A largely hydrophobic site bordered by polar and charged groups poses a double problem for a binder: it has to cover the nonpolar surface closely without stranding a charge or a hydrogen-bonding group away from water. The site here belonged to an Rrf2 family transcriptional regulator from the Patescibacteria group, and the binder was a helical minibinder of 76 residues. All structures and binding outcomes described here were computed, with no affinity measurements behind them.

Target sequence: MKEILKISSKTHHAVMMVSFLAGYKAKSATPTTLISKYLKLSQRYLEQVAKQLKKAGIIESYRGSAGGYRLKKKNVSMLDIIEAIEGPIKILHCVGGACNIRHKCPSKDIWPKMQKEITKSLSKIKIV

Starting binder: SDPLEEALEMAEKADEKNMEKVFKKLVSLAEELNRRIESGSLSTEEKIYYTVMIAHAFLVLLDRFEKIFKKELEKS

Predicted complex (target, then binder):
């Protein structure tokens, strides 16, 4: 069973887009039409994905008929892409010290550490 | 069997007793993936597939962690 149930289609396509930009011509803008053709995604959908990647500072756009996208960030991790598309990974209130039942939580020491380490591990998976 | 598929199944079934073991296994797989990416031994398709699968497994484990944590709060 090789389903990608927890990763949205949009996140998957964002990984594909970033990987393509890194491999094609890292220093040059890549035309939207070429990206659309290679990834087999509509230009409208590709622009929706690109909007979120631009907002996160991962890619930048160029205008005009020869316009397109290129990488802006030199080191792009899987965490960068996940957070660009899905938003920041939620941190439990107890980790932030705002929990009024912290002393009653039987797993208070393990869960904040594990959540932090999962986030750290995703940041080590390099796309670029 | 594929170690990555096995790790994903473990993450889907993770509980309080084995959460740390599953996490350490995913970290080990991510480190191996990074080594192979840096060595250039993976095709672009392989990089995308393994990166997405490992990220998926980490997110599944995080979701299990949050559910267990919320359940423990309800018991108190």
């Amino acid at each position: 069973m090789k389903e990608i149930l927890k990763i949205s289609s949009k996140t998957h396509h964002a990984v594909m887009m970033v990987s393509f930009l890194a491999g094609y011509k890292a220093k040059s803008a890549t035309p939207t039409t070429l990206i659309s053709k290679y990834l087999k995604l509509s230009q409208r959908y590709l622009e929706q994905v690109a909007k979120q990647l631009k907002k996160a500072g991962i890619i930048e756009s160029y205008r005009g008929s020869a316009g397109g996208y290129r990488l802006k960030k030199k080191n792009v991790s899987m965490l960068d892409i996940i957070e660009a598309i899905e938003g920041p990974i939620k941190i439990l209130h107890c980790v932030g010290g705002a929990c009024n039942i912290r002393h009653k939580c039987p797993s208070k020491d393990i869960w904040p550490k594990m959540q932090k380490e999962i986030t750290k591990s995703l940041s080590k998976i390099k796309i670029v | 069997s594929d170690p990555l598929e096995e790790a994903l199944e473990m993450a889907e079934k993770a509980d309080e007793k084995n959460m740390e073991k599953v996490f350490k296994k995913l970290v080990s797989l991510a480190e191996e993936l990074n080594r192979r990416i840096e060595s250039g031994s993976l095709s672009t398709e392989e990089k995308i597939y393994y990166t997405v699968m490992i990220a998926h497994a980490f997110l599944v484990l995080l979701d299990r962690f949050e559910k267990i944590f919320k359940k423990e709060l309800e018991k108190s």

At the start, binder helix 3 supplied most of the interface. Its I48 and V52 lay against the target helix bearing H12, V15 and M16, its F58 and L62 met target I118, and its F65 and F69 reached target W111 and C105, respectively. From helix 2, binder M19 and F23 covered target M114. Each mutant was made from the best design so far, called the reference, and compared with it. Edits always refer to binder positions.

## Mutant 1: L59F

L59F left predicted binding essentially unchanged. In the middle of helix 3, leucine had rested on target I7, and phenylalanine kept that contact while extending to target I82. The extra hydrophobic reach brought no clear benefit, so the starting design remained the reference.

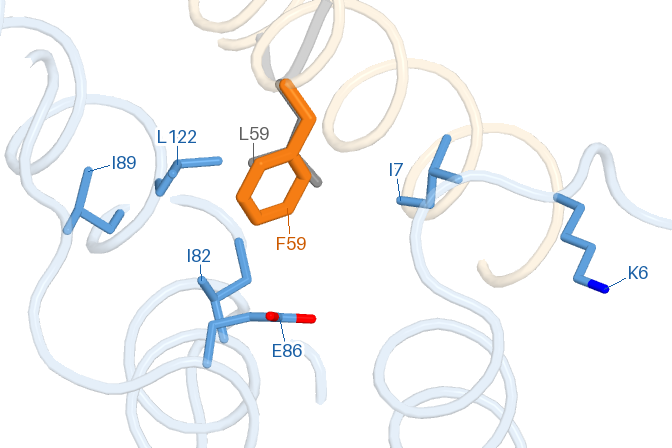
L59F near target I7 and I82, with the old side chain in gray, the new one in orange and target residues in blue. Each close-up shows one of several predicted models, with close polar atoms joined by dashes; the text counts only contacts that most of the models share.

## Mutant 2: H56S

H56S came out ahead in the prediction. This helix 3 histidine had pressed against target K6, whereas serine only grazed target I4 and I7. Elsewhere, binder D63 met target K6 and binder E66 met target L92, while binder T51 and E72 lost target M78 and P106, respectively. Removing a bulky ring may have let the target's N-terminal loop settle more comfortably along the helix. H56S was carried forward.

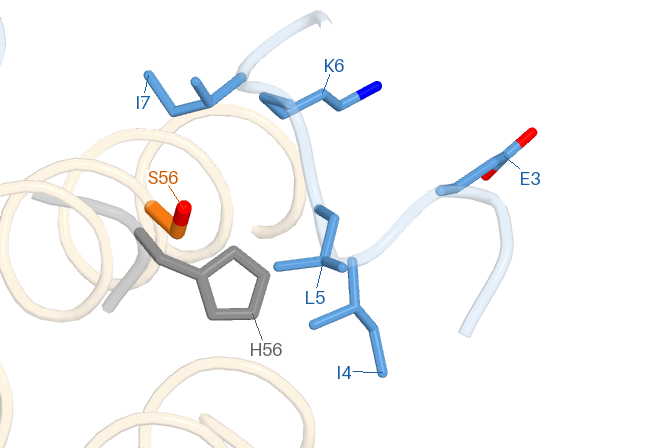
H56S beside target I4, L5, K6 and I7.

## Mutant 3: F65M

Predicted binding improved with F65M. In the reference, this phenylalanine on helix 3 lay against target I110; methionine instead reached target W111, M114 and I118. Its binder neighbours L61 and I68 also gained contacts, with target I118 and W111, respectively. A flexible, unbranched side chain probably followed this hydrophobic surface better than a rigid ring. The mutant became the reference.

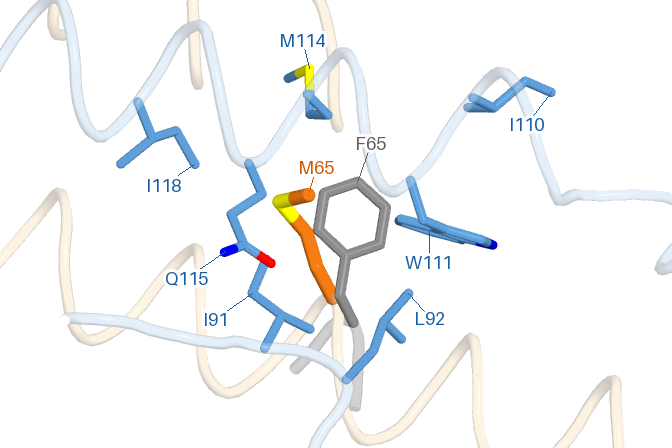
F65M among target I110, W111, M114 and I118.

## Mutant 4: I48V/A55T/F58W/E66Y

I48V/A55T/F58W/E66Y scored far below the reference. Along helix 3, the shorter V48 lost target M16 and only brushed V15 and S19, while T55 added target I7 and L122 to its contact with M78. Binder W58 formed a hydrogen bond to target S121 but lost I125, and binder Y66 gave up target I91. Looser packing or a hydroxyl in nonpolar surroundings could have contributed, but no single edit could be blamed. None was kept.

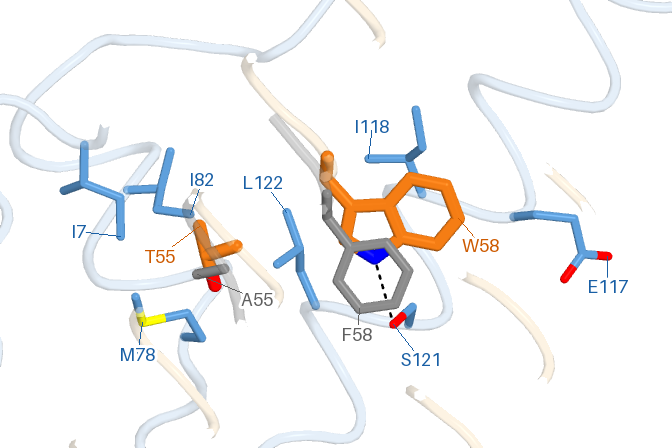
F58W and A55T with target I7, M78, I118, S121 and L122.

## Mutant 5: F69Q

F69Q made little difference to predicted binding. Late in helix 3, phenylalanine had touched target L92, C105, S107 and W111. Glutamine retained only target L92, which binder M65 now also reached. The ring apparently contributed less than its broad footprint suggested, though F69 stayed in the reference.

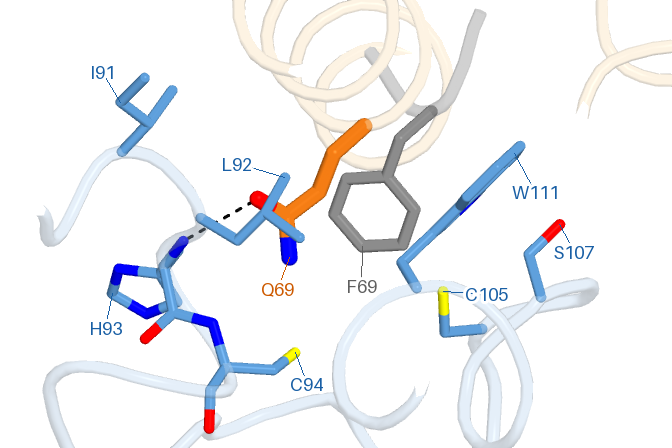
F69Q near target L92, C105, S107 and W111.

## Mutant 6: T44R

T44R scored about level with the reference. At the start of helix 3, threonine had scarcely reached target S19; arginine lay against it and donated a hydrogen bond to target Y38. Meanwhile, binder L8 and S56 lost target I4 and L5, respectively. Those losses, or competition from water for the new bond, may have cancelled any gain. The edit was dropped.

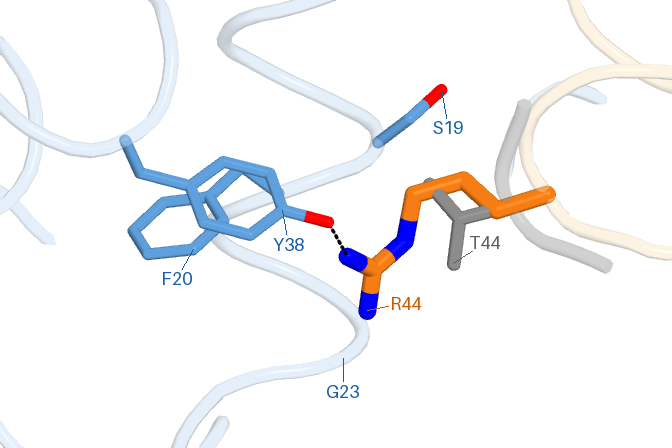
T44R with target S19, F20 and Y38.

## Mutant 7: T51A/V52E/V60A/E74A

Predicted binding was stronger with T51A/V52E/V60A/E74A. On helix 3, V52 had contacted target H12 and V15, while glutamate lay along target I7 and H12 and formed a hydrogen bond to the histidine. Binder A51 kept only a light touch on target I125 and I127, binder A60 still met target K6, and position 74 had no consistent partner before or after.

A carboxylate suits a histidine's ring NH, making V52E a plausible contributor, although this mutant could not separate the edits. Together they were favored despite the loss of a hydrogen bond from binder N34 to the backbone of target K126, and all four entered the reference.

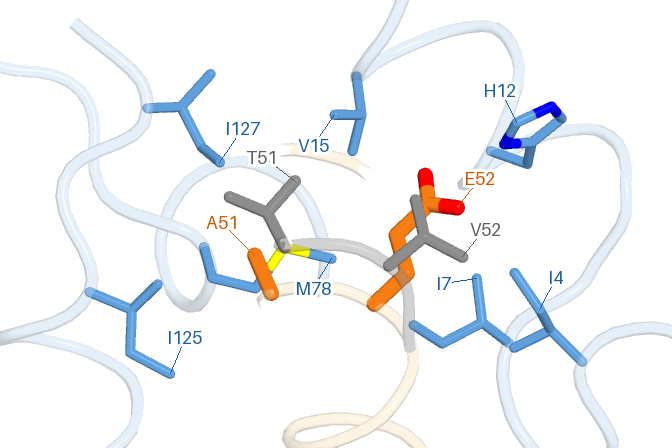
V52E and T51A with target I7, H12, V15, I125 and I127.

## Mutant 8: K47W

K47W came out behind in the prediction. Early in helix 3, lysine had donated a hydrogen bond to the backbone of target I127, whereas tryptophan merely rested against that residue. Binder L59 and A60 also lost target K6, although binder S56 gained a hydrogen bond to the backbone of target I7. Aromatic bulk seemed a poor substitute for a polar link near the target's C-terminus, and K47 was retained.

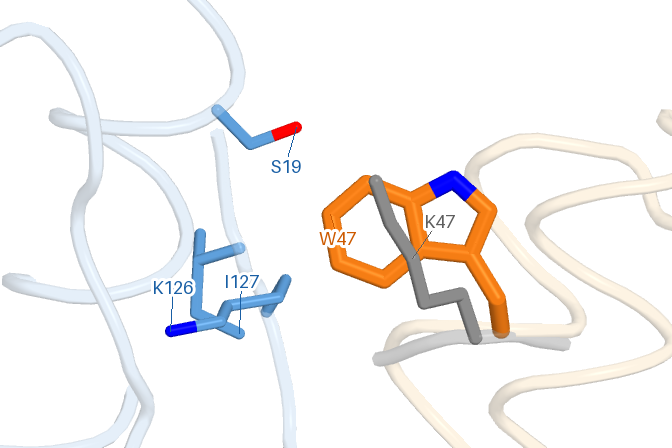
K47W beside target K126 and I127.

## Mutant 9: E52K

E52K sharply reduced predicted binding. Lysine still lay against target H12, but glutamate's hydrogen bond to it and contact with target I7 were gone. The binder also shifted on the target, its E20 leaving target M114 and its A60 and D63 leaving target K6. This single edit suggested that the surroundings of the histidine suited a negatively charged acceptor much better than a positively charged donor. E52 stayed.

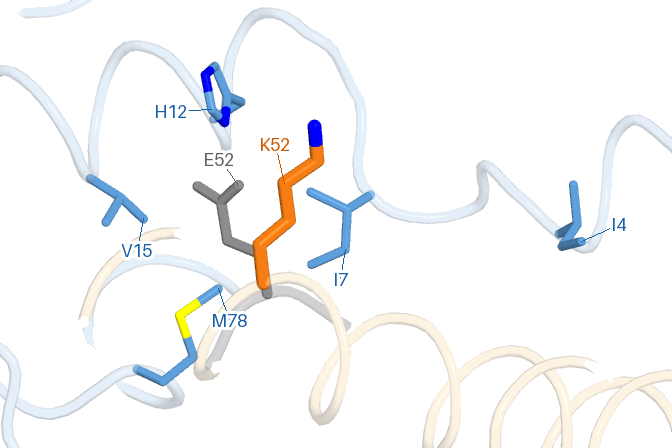
E52K near target I7, H12 and V15.

## Mutant 10: V27L

V27L scored above the reference. On helix 2, valine had skimmed target S121, and the longer leucine made only glancing contact with target E117 and S121. Elsewhere, binder K67 no longer sat near the like charge of target K6, and binder D63 lost that lysine too. Reduced repulsion may have helped, but the local contacts did not explain the gain. V27L was carried forward.

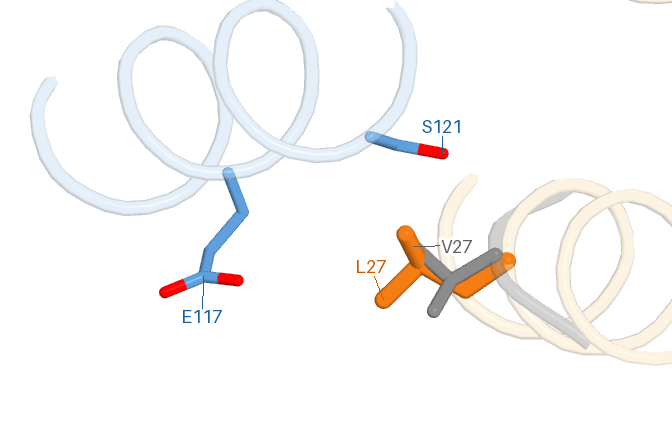
V27L opposite target E117 and S121.

## Mutant 11: E20A/I48T/A60D/D63Y

E20A/I48T/A60D/D63Y gave weaker predicted binding. On helix 2, alanine gave up the contact that E20 had made with target M114. On helix 3, T48 kept target V15 but lost M16, D60 brushed target L5 where alanine had lacked a stable partner, and position 63 moved from target I4 to L5. Reduced coverage of the target's methionines was one possible cause. The reference stood.

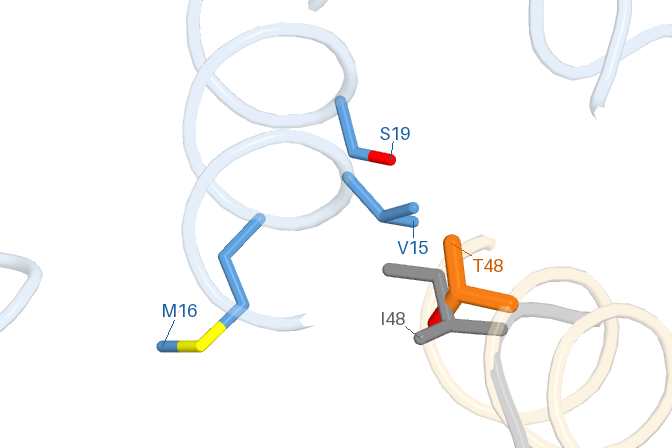
I48T with target V15, M16 and S19.

## Mutant 12: D63Y

On its own, D63Y was expected neither to help nor to hurt. Tyrosine again exchanged aspartate's contact with target I4 for one with L5, and the edit was not kept. Isolating it suggested that the previous mutant's decline came from the other edits or from their combination.

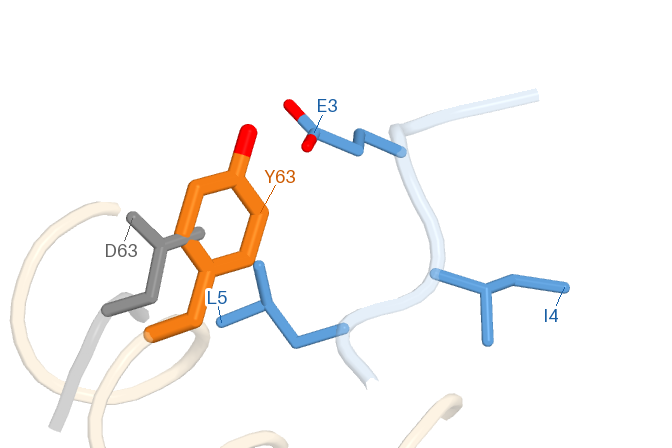
D63Y beside target E3, I4 and L5.

## Mutant 13: E12K

Predicted binding held steady with E12K. The glutamate on helix 1 had no lasting target contact, and lysine only just reached target E3, while binder S56 picked up target L5. Opposite charges meeting so loosely were probably screened by water. The reference kept E12.

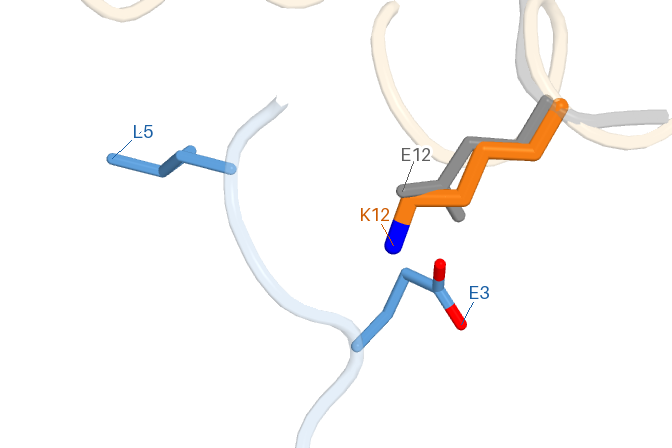
E12K near target E3 and L5.

## Mutant 14: F23L

F23L finished about even with the reference in the prediction. From helix 2, leucine covered the same target residues as phenylalanine: M114, E117 and I118. The patch appeared to accept a nonpolar side chain without needing an aromatic one. With no gain, the edit was set aside.

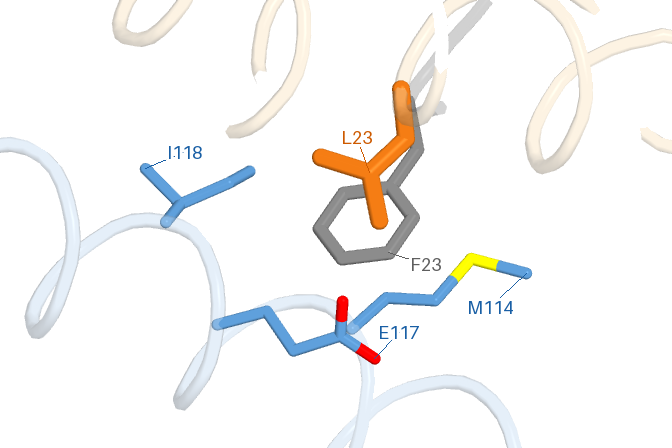
F23L against target M114, E117 and I118.

## Mutant 15: L61I/L62V/M65Q/E72R

L61I/L62V/M65Q/E72R left predicted binding much as it was. Along helix 3, I61 sat more firmly on target I118, while V62 traded that residue for target I89 and kept Q115. Binder Q65 lost target M114 but retained W111 and formed a hydrogen bond to Q115. Binder R72 met target P106 just as glutamate had. Glutamine, unbranched like methionine, may have been a workable substitute, though opposing effects could have been hidden within the group. None was adopted.

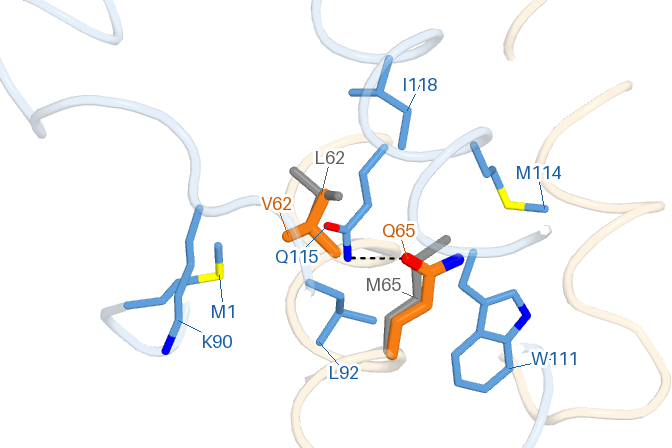
M65Q and L62V with target W111, M114, Q115 and I118.

## Mutant 16: I48Y/E52K/S56W/M65I

I48Y/E52K/S56W/M65I came out far behind in the prediction. Binder Y48 exchanged target M16 for a hydrogen bond to target S19, and binder K52 again lacked the bond to target H12. Tryptophan put bulk back at position 56, against target K6 and I7, while the branched I65 lost target Q115. The link from binder K47 to the backbone of target I127 also disappeared. E52K had caused a large drop alone and might have sufficed here, leaving the other edits' effects uncertain. All were discarded.

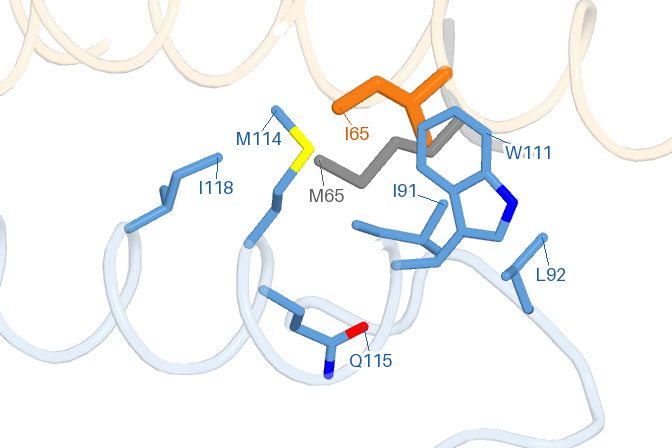
M65I among target W111, M114, Q115 and I118.

## Mutant 17: F23V

With F23V, predicted binding was about the same. Valine retained target M114 and I118 but fell short of E117. Binder L27 now lay against target E117 and binder L61 against target I118, so neighbours may have compensated for the smaller side chain. As with leucine, the ring seemed dispensable, but the reference did not change.

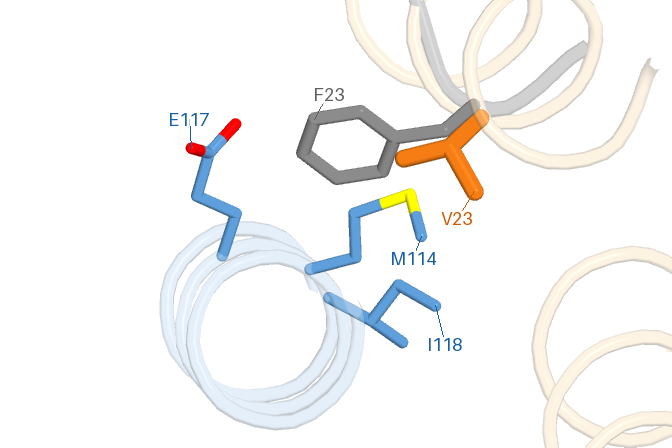
F23V against target M114, E117 and I118.

## Mutant 18: L8I/E16K/A51N/E52M

Together, L8I/E16K/A51N/E52M were expected to hurt binding. On helix 1, position 8 moved its faint contact from target L5 to I4, and in the following loop K16 replaced a contact with target W111 by a hydrogen bond to S107. Binder N51 sat more closely on target I125 and I127. Binder M52 spread across target I7, H12, V15 and M78 but made no hydrogen bond to the histidine. Wider packing may not have repaid that loss, although the cause was not isolated. The edits were rejected.

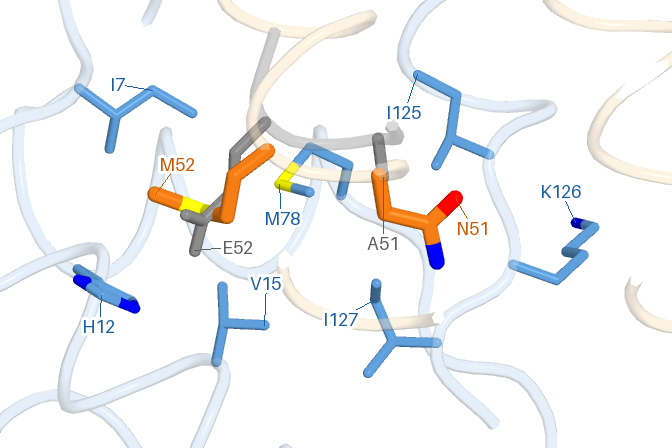
E52M and A51N with target I7, H12, V15, M78, I125 and I127.

## Mutant 19: L61I

L61I alone scored on a par with the reference. Isoleucine turned a marginal contact with target I118 into a firmer one, and binder F69 gained target I101, while binder E20 lost target M114. Swapping these similar hydrophobic side chains seemed only to redistribute packing, and L61 remained.

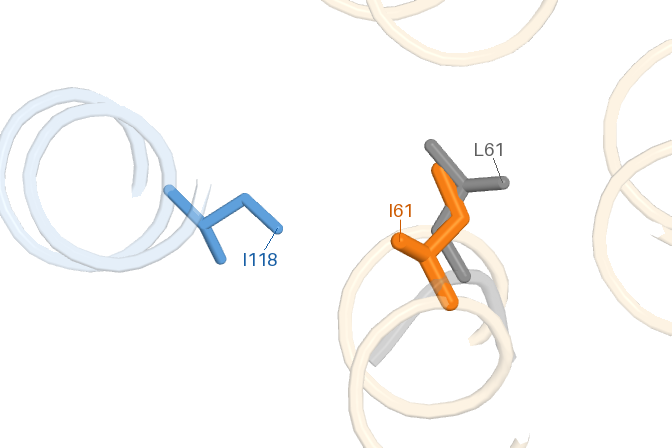
L61I beside target I118.

## The final design and what the target favored

The best design was mutant 10, which combined V27L/T51A/V52E/H56S/V60A/F65M/E74A. Its predicted binding was far stronger than that of the starting design, and its interface was modelled with confidence.

Final binder: SDPLEEALEMAEKADEKNMEKVFKKLLSLAEELNRRIESGSLSTEEKIYYAEMIASAFLALLDRMEKIFKKELAKS

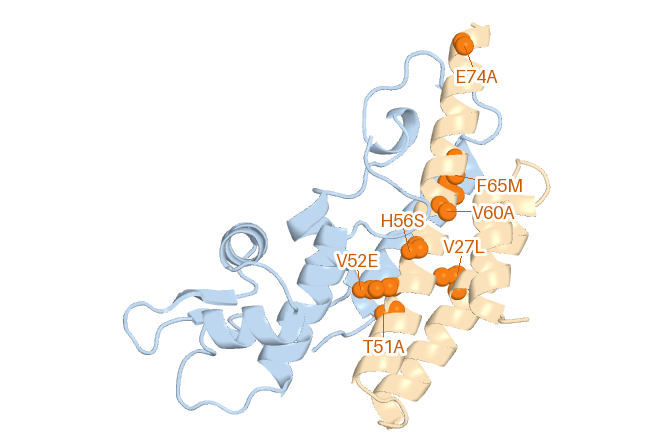
The whole final complex, with the target in pale blue, the binder in pale orange and side chains that differ from the start as orange spheres.

The predictions favored a mostly hydrophobic face on binder helix 3, with I48 on target V15 and M16, A55 on target M78, and F58 and L62 around target I118. Binder position 65 did better with flexible methionine than with phenylalanine beside target W111 and M114, and position 56 did better with small serine than with histidine beside the target's N-terminal loop. On helix 2, position 23 accepted nonpolar side chains of several sizes, while leucine was preferred to valine at 27 for reasons that remained unclear.

The favored polar contacts were a hydrogen-bond donor at binder position 47, lysine, for the backbone of target I127, and an acceptor at 52, glutamate, for target H12. The clearest choices to avoid were tryptophan at 47 and, above all, lysine at 52. Replacing binder I48 was also suspect, though it was tried only alongside other edits. Overall, the predictions favored preserving these polar links and fitting side chains to the hydrophobic surface over simply adding bulk.